The starting design is a 119-residue nanobody modelled against a clan AA aspartic protease, or possibly one domain of it. Binding is judged here from how well each predicted complex fits together, so structures and outcomes alike are computed, not measured.

Target: MASPTTVVTPVYPYLEVEFTIGAFRSPTVLAYIDTGFDGYLIVPAAQTAILGPPQFSAPWELGDGSVVQAQEYRGSVYVSGLAVTIPARITLLGDEYLLGRGIVDRLRVTFDHGQRLLVEP

Starting design: EVQLLESGGGLVQPGGSLRLSCAASGRVDDSFNIAWFRQAPGKERELVSEIKSSGKIVYADSVKGRFTISRDNSKNTLYLQMNSLKPEDTAVYYCNAEYIGDVEIDDYWGQGTLVTVSS

Predicted structure:
Amino acid sequence: MASPTTVVTPVYPYLEVEFTIGAFRSPTVLAYIDTGFDGYLIVPAAQTAILGPPQFSAPWELGDGSVVQAQEYRGSVYVSGLAVTIPARITLLGDEYLLGRGIVDRLRVTFDHGQRLLVEP
Amino acid sequence: EVQLLESGGGLVQPGGSLRLSCAASGRVDDSFNIAWFRQAPGKERELVSEIKSSGKIVYADSVKGRFTISRDNSKNTLYLQMNSLKPEDTAVYYCNAEYIGDVEIDDYWGQGTLVTVSS
Repeated sequence: MASPTTVVTPVYPYLEVEFTIGAFRSPTVLAYIDTGFDGYLIVPAAQTAILGPPQFSAPWELGDGSVVQAQEYRGSVYVSGLAVTIPARITLLGDEYLLGRGIVDRLRVTFDHGQRLLVEP
Repeated sequence: EVQLLESGGGLVQPGGSLRLSCAASGRVDDSFNIAWFRQAPGKERELVSEIKSSGKIVYADSVKGRFTISRDNSKNTLYLQMNSLKPEDTAVYYCNAEYIGDVEIDDYWGQGTLVTVSS
């Protein structure tokens, strides 16, 4: 049996992560787990100023069915407390940090009574 | 390793059609996201269309209804059918194969093929 570390999140249903794009390394951020999002990590669009030029732009359909162009980067997401780093496309969109199935599906995540997340590798 | 080679670009009148091809050498299977990107002078590279490893197909809003992405696994070839071309479709078109693995991203690009739409 692997020696899993279980992380309990401080805020439901958020997970603490850090992300890396090239030389840029983020502080720890709280990212909302959104299983309806089939990508990896969404970062607020206002962060453009500190991330540098995007690698490309791509269309993203919002919850209301509208489509916007969003700047994208290749990088990685580090899940705090688990020592897990996951390669990722990182999308600048909206005003919140969101984690999608690209990250979540690589983890075992328990949604515990609306109070906390338990997360394991 | 993977090498990608685009062909089919050229000069075409508005309203015309072109079909771009991307021949892959090496193993490009269903675990890859395969895509066409384009880049016009002075602009950032943008996704035109992608077949994700899940099978989901994505189109940029500006090309939806006019462009069709497809693949022929027997020929290891990705296609982009481009109909009703407009001057704003002028760009270098790139084929891309991306594998997002457990520890790294493998990201392969072709050299690009120029499409010019001019009256």

Numbering runs sequentially along each chain, with no antibody scheme. The nanobody sits side-on. Its framework residues R45 and L47 form backbone hydrogen bonds with target S57, while F37 rests on target F56. In CDR2, E50 and K56 pair with target R89 and D38. CDR3 lays I100 and I105 against target P87, and its E98, D102 and D107 form salt bridges with target R89, R106 and R74, respectively.

Every replacement below is in the binder and is compared with the working design, meaning the best so far.

## Trial 1: Y99R/I100F/V103I

The outcome of Y99R/I100F/V103I is a predicted gain in binding. In CDR3, I100 lay against target Y40 and P87, whereas F100 spreads over target D38, G39, Y40, R101 and G102. Glycines leave backbone exposed, which may suit a flat ring. I103 reaches target R106, and R99 only grazes Y40. Binder G101 gains a backbone hydrogen bond to target Y40, though D102 loses its salt bridge.

The ring is a plausible contributor, but its effect is not isolated. All three replacements carry forward.

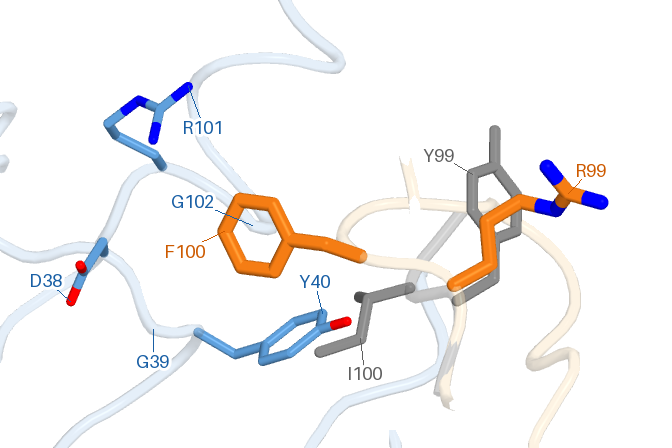
I100F and Y99R beside target D38, G39, Y40, R101 and G102, with the old binder laid onto the new pose, old side chains gray, new ones orange and target residues blue. Throughout, dashed lines are the polar contacts of just the one model drawn; a bond that most other predictions lack is treated as absent in the text.

## Trial 2: S54T/F100Y

The predicted change in binding for S54T/F100Y is a decrease. Y100 leaves the glycine-lined patch and lies against target Y40, P87, A88 and R89, and the bond from binder G101 to Y40 disappears. Perhaps the added hydroxyl fits poorly where phenylalanine sat. In CDR2, T54 also gives up serine's faint touch on target D38. Neither replacement is kept.

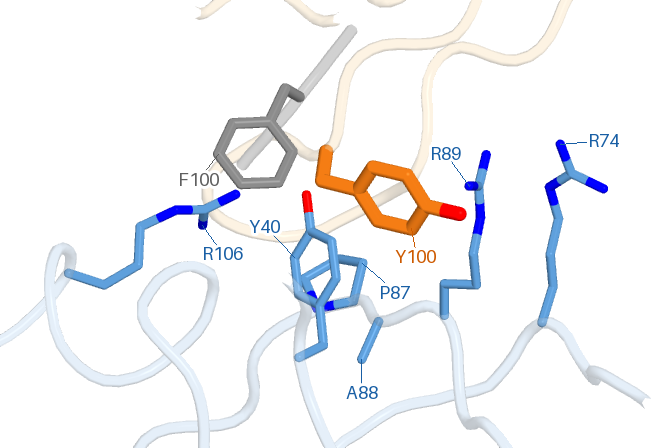
F100Y with target Y40, R74, P87, A88, R89 and R106, the old binder overlaid on the new pose.

## Trial 3: E98L/I103Y/D107W

For the E98L/I103Y/D107W variant, predicted affinity declines sharply, and no reliable pose emerges. E98 had paired with target R89 and D107 with target R74. Leucine and tryptophan cannot balance those positive charges, which is a likely cost, although the bulkier tyrosine at 103 may matter too. The working design stays.

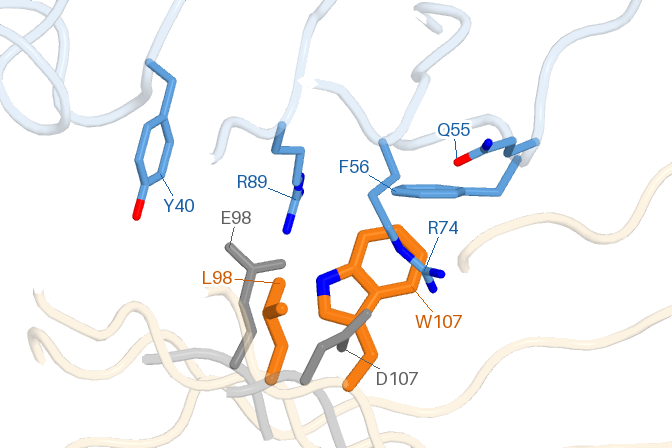
D107W and E98L near target Y40, Q55, F56, R74 and R89.

## Trial 4: Y59Q/I105E

The Y59Q/I105E variant is expected to bind more tightly than the working design. I105 had rested on target R74, P87 and A88, yet E105 makes no lasting contact. Binder I103 and E104 now meet P87 instead. In CDR2, Q59 skims target P59 much as tyrosine did.

The contacts do not clearly explain the gain, though extra negative charge may suit this arginine-rich surface. Both replacements are kept.

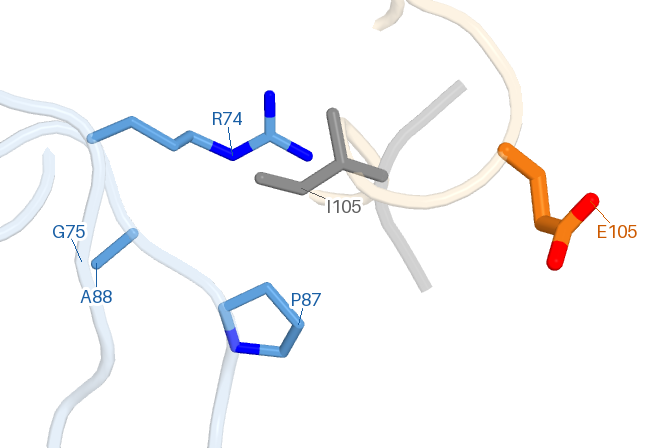
I105E beside target R74, G75, P87 and A88.

## Trial 5: I34A/D102Q/I103L

The outcome of I34A/D102Q/I103L is stronger predicted binding. L103 settles on target I86, a hydrophobic partner, leaving isoleucine's place by Y40, R74, P87 and A88. Q102 lightly brushes target I86, P87 and R106, while position 34 in CDR1 has no steady contact before or after.

Binder N96 now hydrogen-bonds to target R89 and E98 to Y40, and E98, E105 and D107 all pair with target R74. The gain may come from the loop reseating as a whole. This becomes the working design.

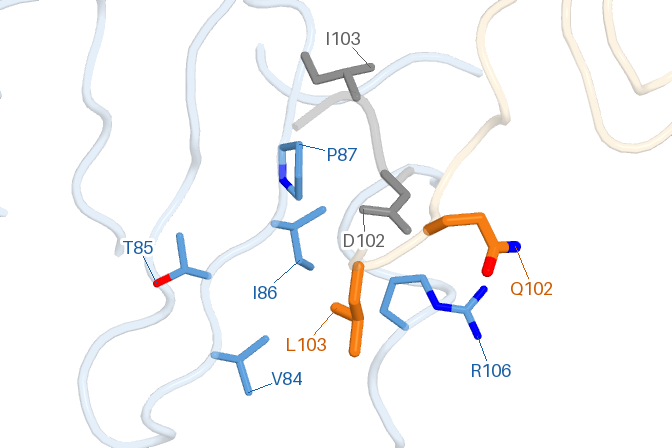
I103L and D102Q with target V84, T85, I86, P87 and R106, the old binder overlaid on the new pose.

## Trial 6: F100N/D107H

The computed change in binding for F100N/D107H is a large decrease, with no dependable pose. Asparagine is too small and polar to reproduce the ring's packing around target Y40. Histidine removes the negative charge that paired with target R74 and R89. Either could be responsible, and both are dropped.

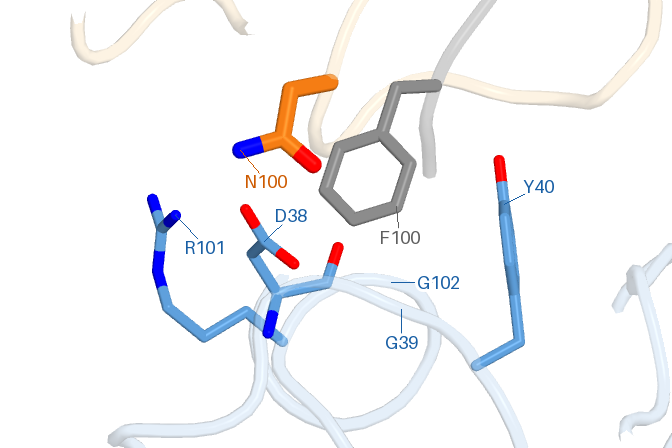
F100N near target D38, G39, Y40, R101 and G102.

## Trial 7: F100M/E105T/D107E

For F100M/E105T/D107E, modelled affinity falls steeply, although much of the interface looks familiar. M100 covers the same patch as phenylalanine except for target R101, and E107 retains the salt bridges to target R74 and R89. T105 loses glutamate's bridge to R74 and its contact with P87.

That loss may count, as may trading a rigid ring for a flexible chain. Similar contacts do not guarantee a similar prediction, and the variant is set aside.

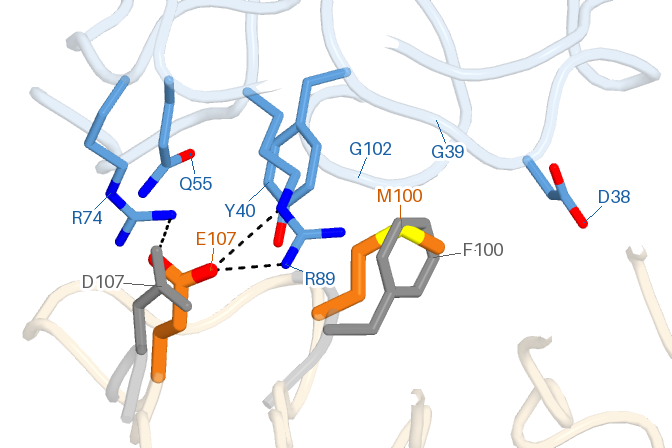
F100M and D107E with target D38, G39, Y40, Q55, R74, R89 and G102.

## Trial 8: K52N/F100E/D107E

The K52N/F100E/D107E variant is predicted to bind far less tightly than the working design, and its placement is uncertain. E100 would put a negative charge where the ring lay against target D38, itself acidic. N52 removes a nearby CDR2 lysine that only grazed D38, while E107 preserves charge but adds length. Repulsion at 100 is a reasonable suspect. Nothing carries forward.

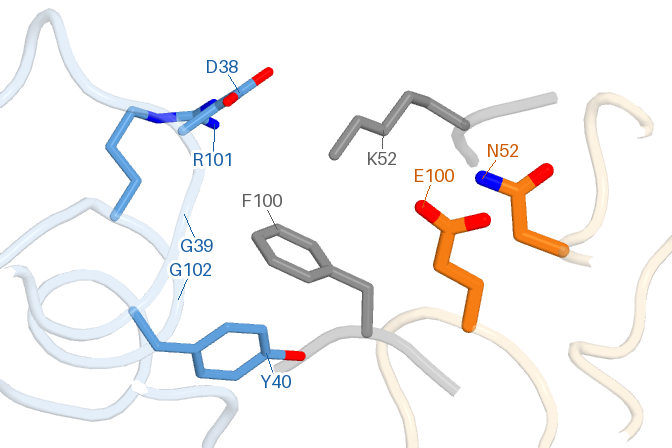
F100E and K52N near target D38, G39, Y40, R101 and G102.

## Trial 9: K52I/N96D/E105S

The outcome of K52I/N96D/E105S is a large predicted loss of binding, without a trustworthy pose. Serine cannot replace the salt bridge from E105 to target R74, and isoleucine removes the positive charge near target D38. Aspartate at 96 looks a sensible partner for target R89, to which N96 hydrogen-bonded, but it does not rescue this combination. The working design is unchanged.

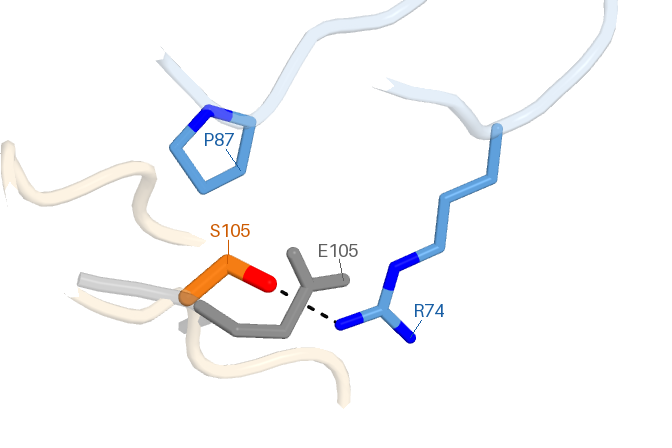
E105S beside target R74 and P87.

## Trial 10: R99K/G101Y

The predicted change in binding for R99K/G101Y is a steep decrease. Binder G101 had made backbone hydrogen bonds to target Y40 and R106, and Y101 keeps only the latter. K99 loses arginine's slight touch on Y40, and binder E98 loses its bridge to target R74.

Glycine allows backbone angles that other residues resist, so tyrosine may distort the loop. The milder lysine replacement is not tested alone, and both are discarded.

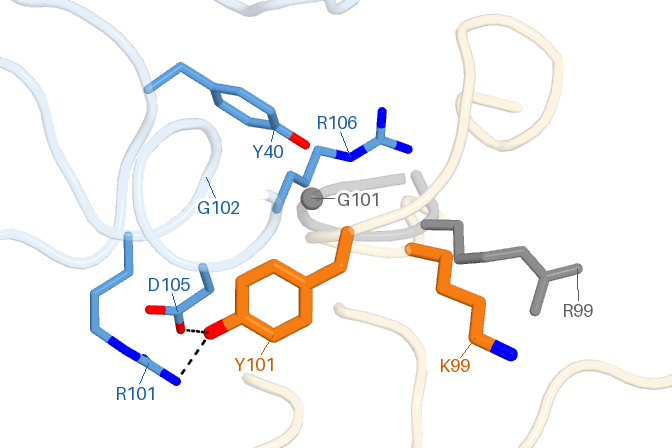
G101Y and R99K with target Y40, R101, G102, D105 and R106.

## Trial 11: N96W/E98M

For the N96W/E98M variant, expected affinity drops heavily, and no convincing complex forms. N96 had hydrogen-bonded to target R89, while E98 bonded to Y40 and paired with R74. A bulky ring and an uncharged methionine probably leave this polar network short of partners. Neither is adopted.

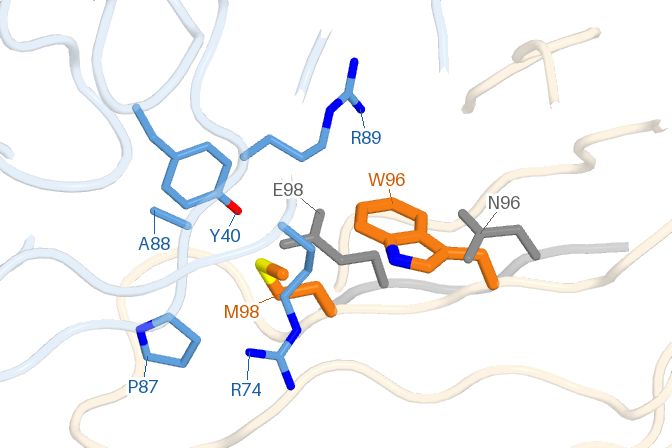
E98M and N96W near target Y40, R74, P87, A88 and R89.

## Trial 12: Q59Y/L103V

The Q59Y/L103V variant, which restores two starting residues, is modelled to bind less tightly than the working design. Position 59 skims target P59 either way. The shorter V103 lies on target R106 instead of I86, and binder E98 and D107 lose some of their hold on target R74.

Leucine's reach may help seat the loop, though a contribution from position 59 cannot be excluded. Q59 and L103 stay.

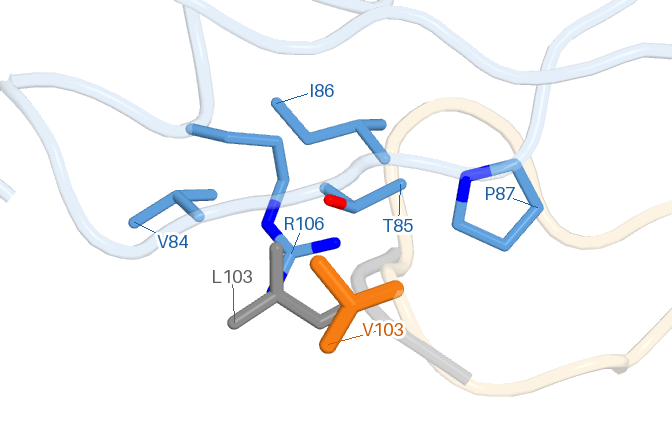
L103V with target V84, T85, I86, P87 and R106.

## Trial 13: K52T/K56R/F100Y

The outcome of K52T/K56R/F100Y is a major loss of predicted binding, with the pose unresolved. Both CDR2 lysines had only light contact with target D38, and arginine preserves the charge at 56. Tyrosine at 100 again accompanies a decline, consistent with a poor fit for its hydroxyl, but the larger drop may involve the CDR2 replacements. None is retained.

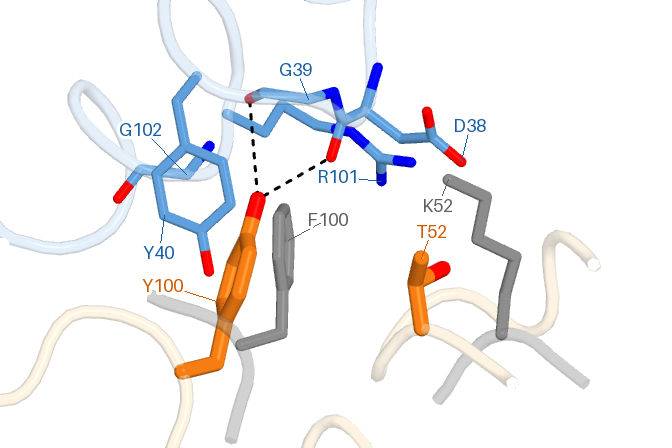
F100Y and K52T near target D38, G39, Y40, R101 and G102.

## Trial 14: F100I/G101S/Q102Y

The modelled change in binding for F100I/G101S/Q102Y is a large decrease. Of the ring's partners, I100 keeps only target Y40. S101 loses glycine's backbone bonds and merely brushes target R106, and Y102 adds just faint contact with target D105 and R106. Binder E98 also loses its packing on Y40 and its bridge to R74.

The loop's tip appears to loosen, taking its neighbors with it. The working design stands.

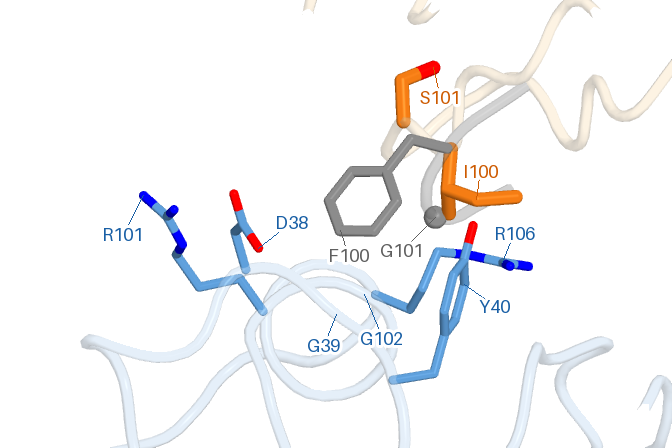
F100I and G101S with target D38, G39, Y40, R101, G102 and R106.

## Trial 15: E98F/E105M/D107W

For E98F/E105M/D107W, predicted affinity declines drastically, and the binder cannot be placed reliably. All three acids had paired with target R74, and D107 also with R89. Aromatic rings can stack on arginine, but these hydrophobic side chains seem a poor substitute for the salt bridges. The acids are kept.

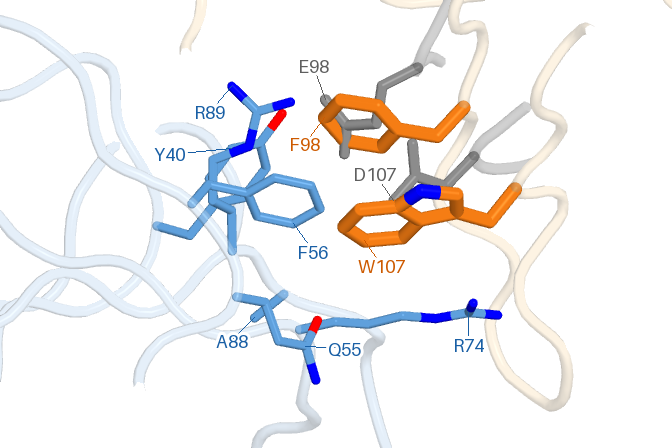
D107W and E98F near target Y40, Q55, F56, R74, A88 and R89.

## Trial 16: K52D/L103F

The K52D/L103F variant is expected to bind much more weakly than the working design, and it yields no credible pose. D52 brings a like charge toward target D38. Phenylalanine may also be too bulky for leucine's place against target I86. The two explanations cannot be separated, and the variant is dropped.

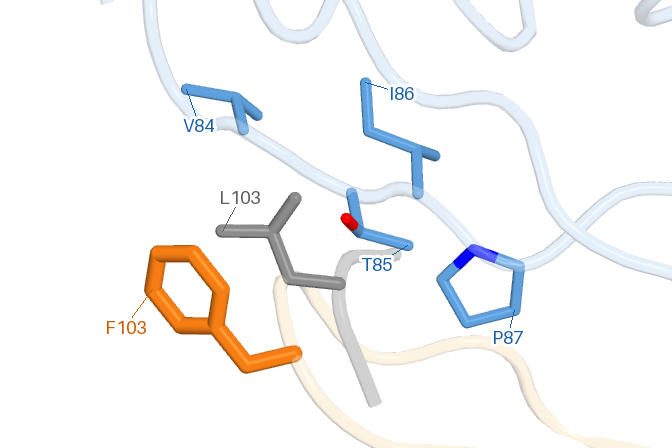
L103F beside target V84, T85, I86 and P87.

## Trial 17: V58Y/Q102R/L103I

The outcome of V58Y/Q102R/L103I is a large computed loss of binding. R102 presses against target R106, bringing positive charges together. I103 leaves target I86 for its earlier place by Y40, R74, P87 and A88, while Y58 in CDR2 trades a light touch on target P59 for one on D38.

Binder E104 gains a salt bridge to R106, but E98 and E105 lose theirs to R74. Repulsion and the rearranged loop may both contribute. No replacement is kept.

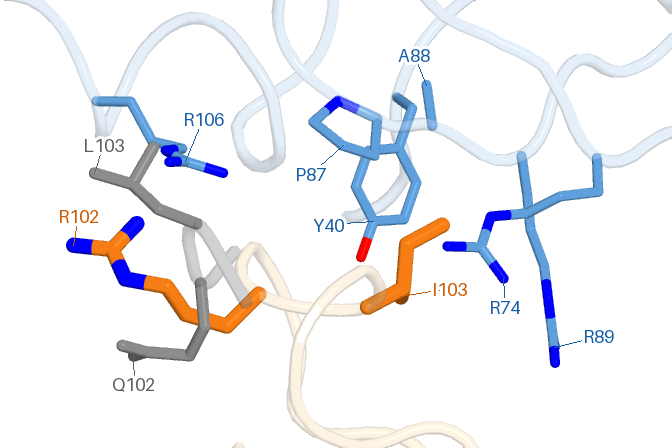
L103I and Q102R with target Y40, R74, P87, A88, R89 and R106, the old binder overlaid on the new pose.

## Trial 18: N96I/R99L/G101D

The expected change in binding for N96I/R99L/G101D is a sharp decrease, and the pose is unreliable. Isoleucine cannot make N96's side-chain hydrogen bond to target R89, and L99 replaces a residue that only grazed Y40. Aspartate at 101 might attract target R106, but it probably constrains the backbone where glycine bonded to Y40 and R106. The working design remains.

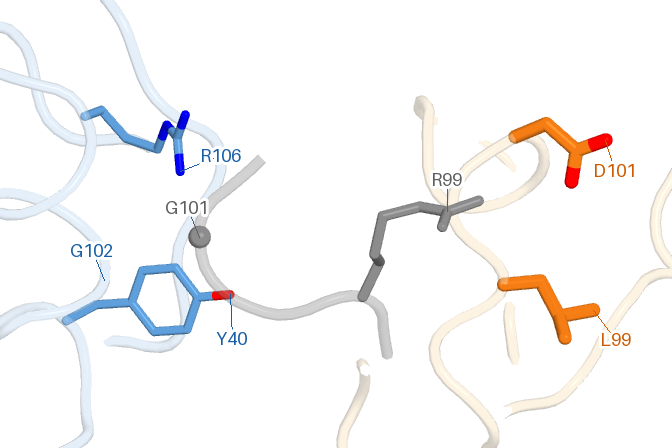
G101D and R99L near target Y40, G102 and R106, the variant overlaid on the earlier design's pose.

## Trial 19: N96D/F100L/G101Y

For the N96D/F100L/G101Y variant, modelled affinity falls substantially, and the pose shifts. L100 makes no stable contact, and Y101 lies on target Y40, P87 and R89 in place of glycine's backbone bonds. D96 pairs with target R74 and binder K52 with target D38, but E98 loses its contacts with R74 and R89.

The new salt bridges apparently do not make up for the displaced loop tip. This variant is also set aside.

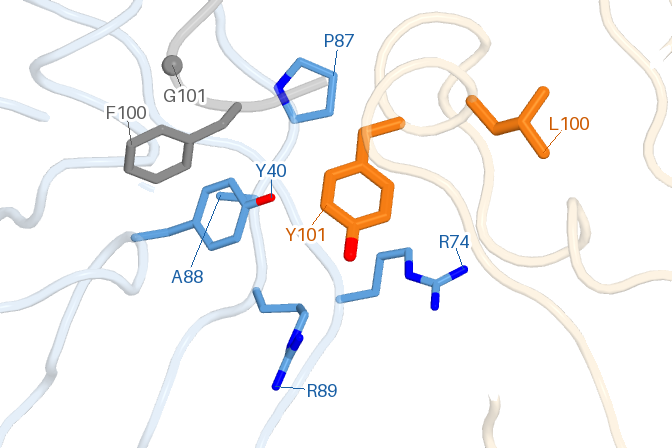
F100L and G101Y with target Y40, R74, P87, A88 and R89, the old binder overlaid on the new pose.

## The resulting design

The best design overall comes from trial 5 and carries I34A/Y59Q/Y99R/I100F/D102Q/V103L/I105E. It is predicted to bind far better than the starting design, and its interface is modelled with confidence.

Final design: EVQLLESGGGLVQPGGSLRLSCAASGRVDDSFNAAWFRQAPGKERELVSEIKSSGKIVQADSVKGRFTISRDNSKNTLYLQMNSLKPEDTAVYYCNAERFGQLEEDDYWGQGTLVTVSS

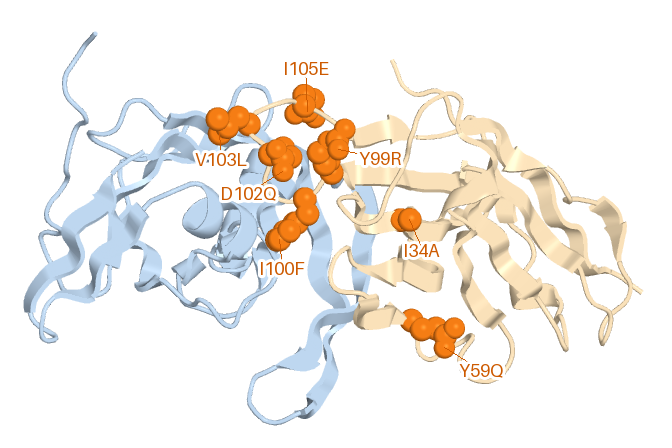
The whole final complex, with the target pale blue, the binder pale orange and side chains that differ from the start as orange spheres.

## What this target wants

The predictions favor a framework resting on the target strand from Q55 to P59. Binder R45 and L47 supply backbone bonds to target S57, E44 hydrogen-bonds to S57 and Q71, and F37 and W109 provide aromatic packing on F56. These positions were never varied, so their importance is inferred from the structure.

In CDR3, the predictions favor phenylalanine at 100 against target D38, G39, Y40, R101 and G102, followed by glycine at 101 for backbone bonds to Y40 and R106. They favor a medium-sized aliphatic residue at 103, with leucine reaching target I86. Target R74 and R89 are best served by acids at binder 98, 105 and 107, with asparagine at 96 as a hydrogen-bond partner.

The things to avoid are replacing F100, even with tyrosine, adding a side chain at 101, putting an aromatic ring at 103, and trading the acids for uncharged residues. Negative charge near target D38 and positive charge near target R106 also look unfavorable. Every trial changed several residues together, so these preferences are patterns across predictions and not isolated effects of single replacements.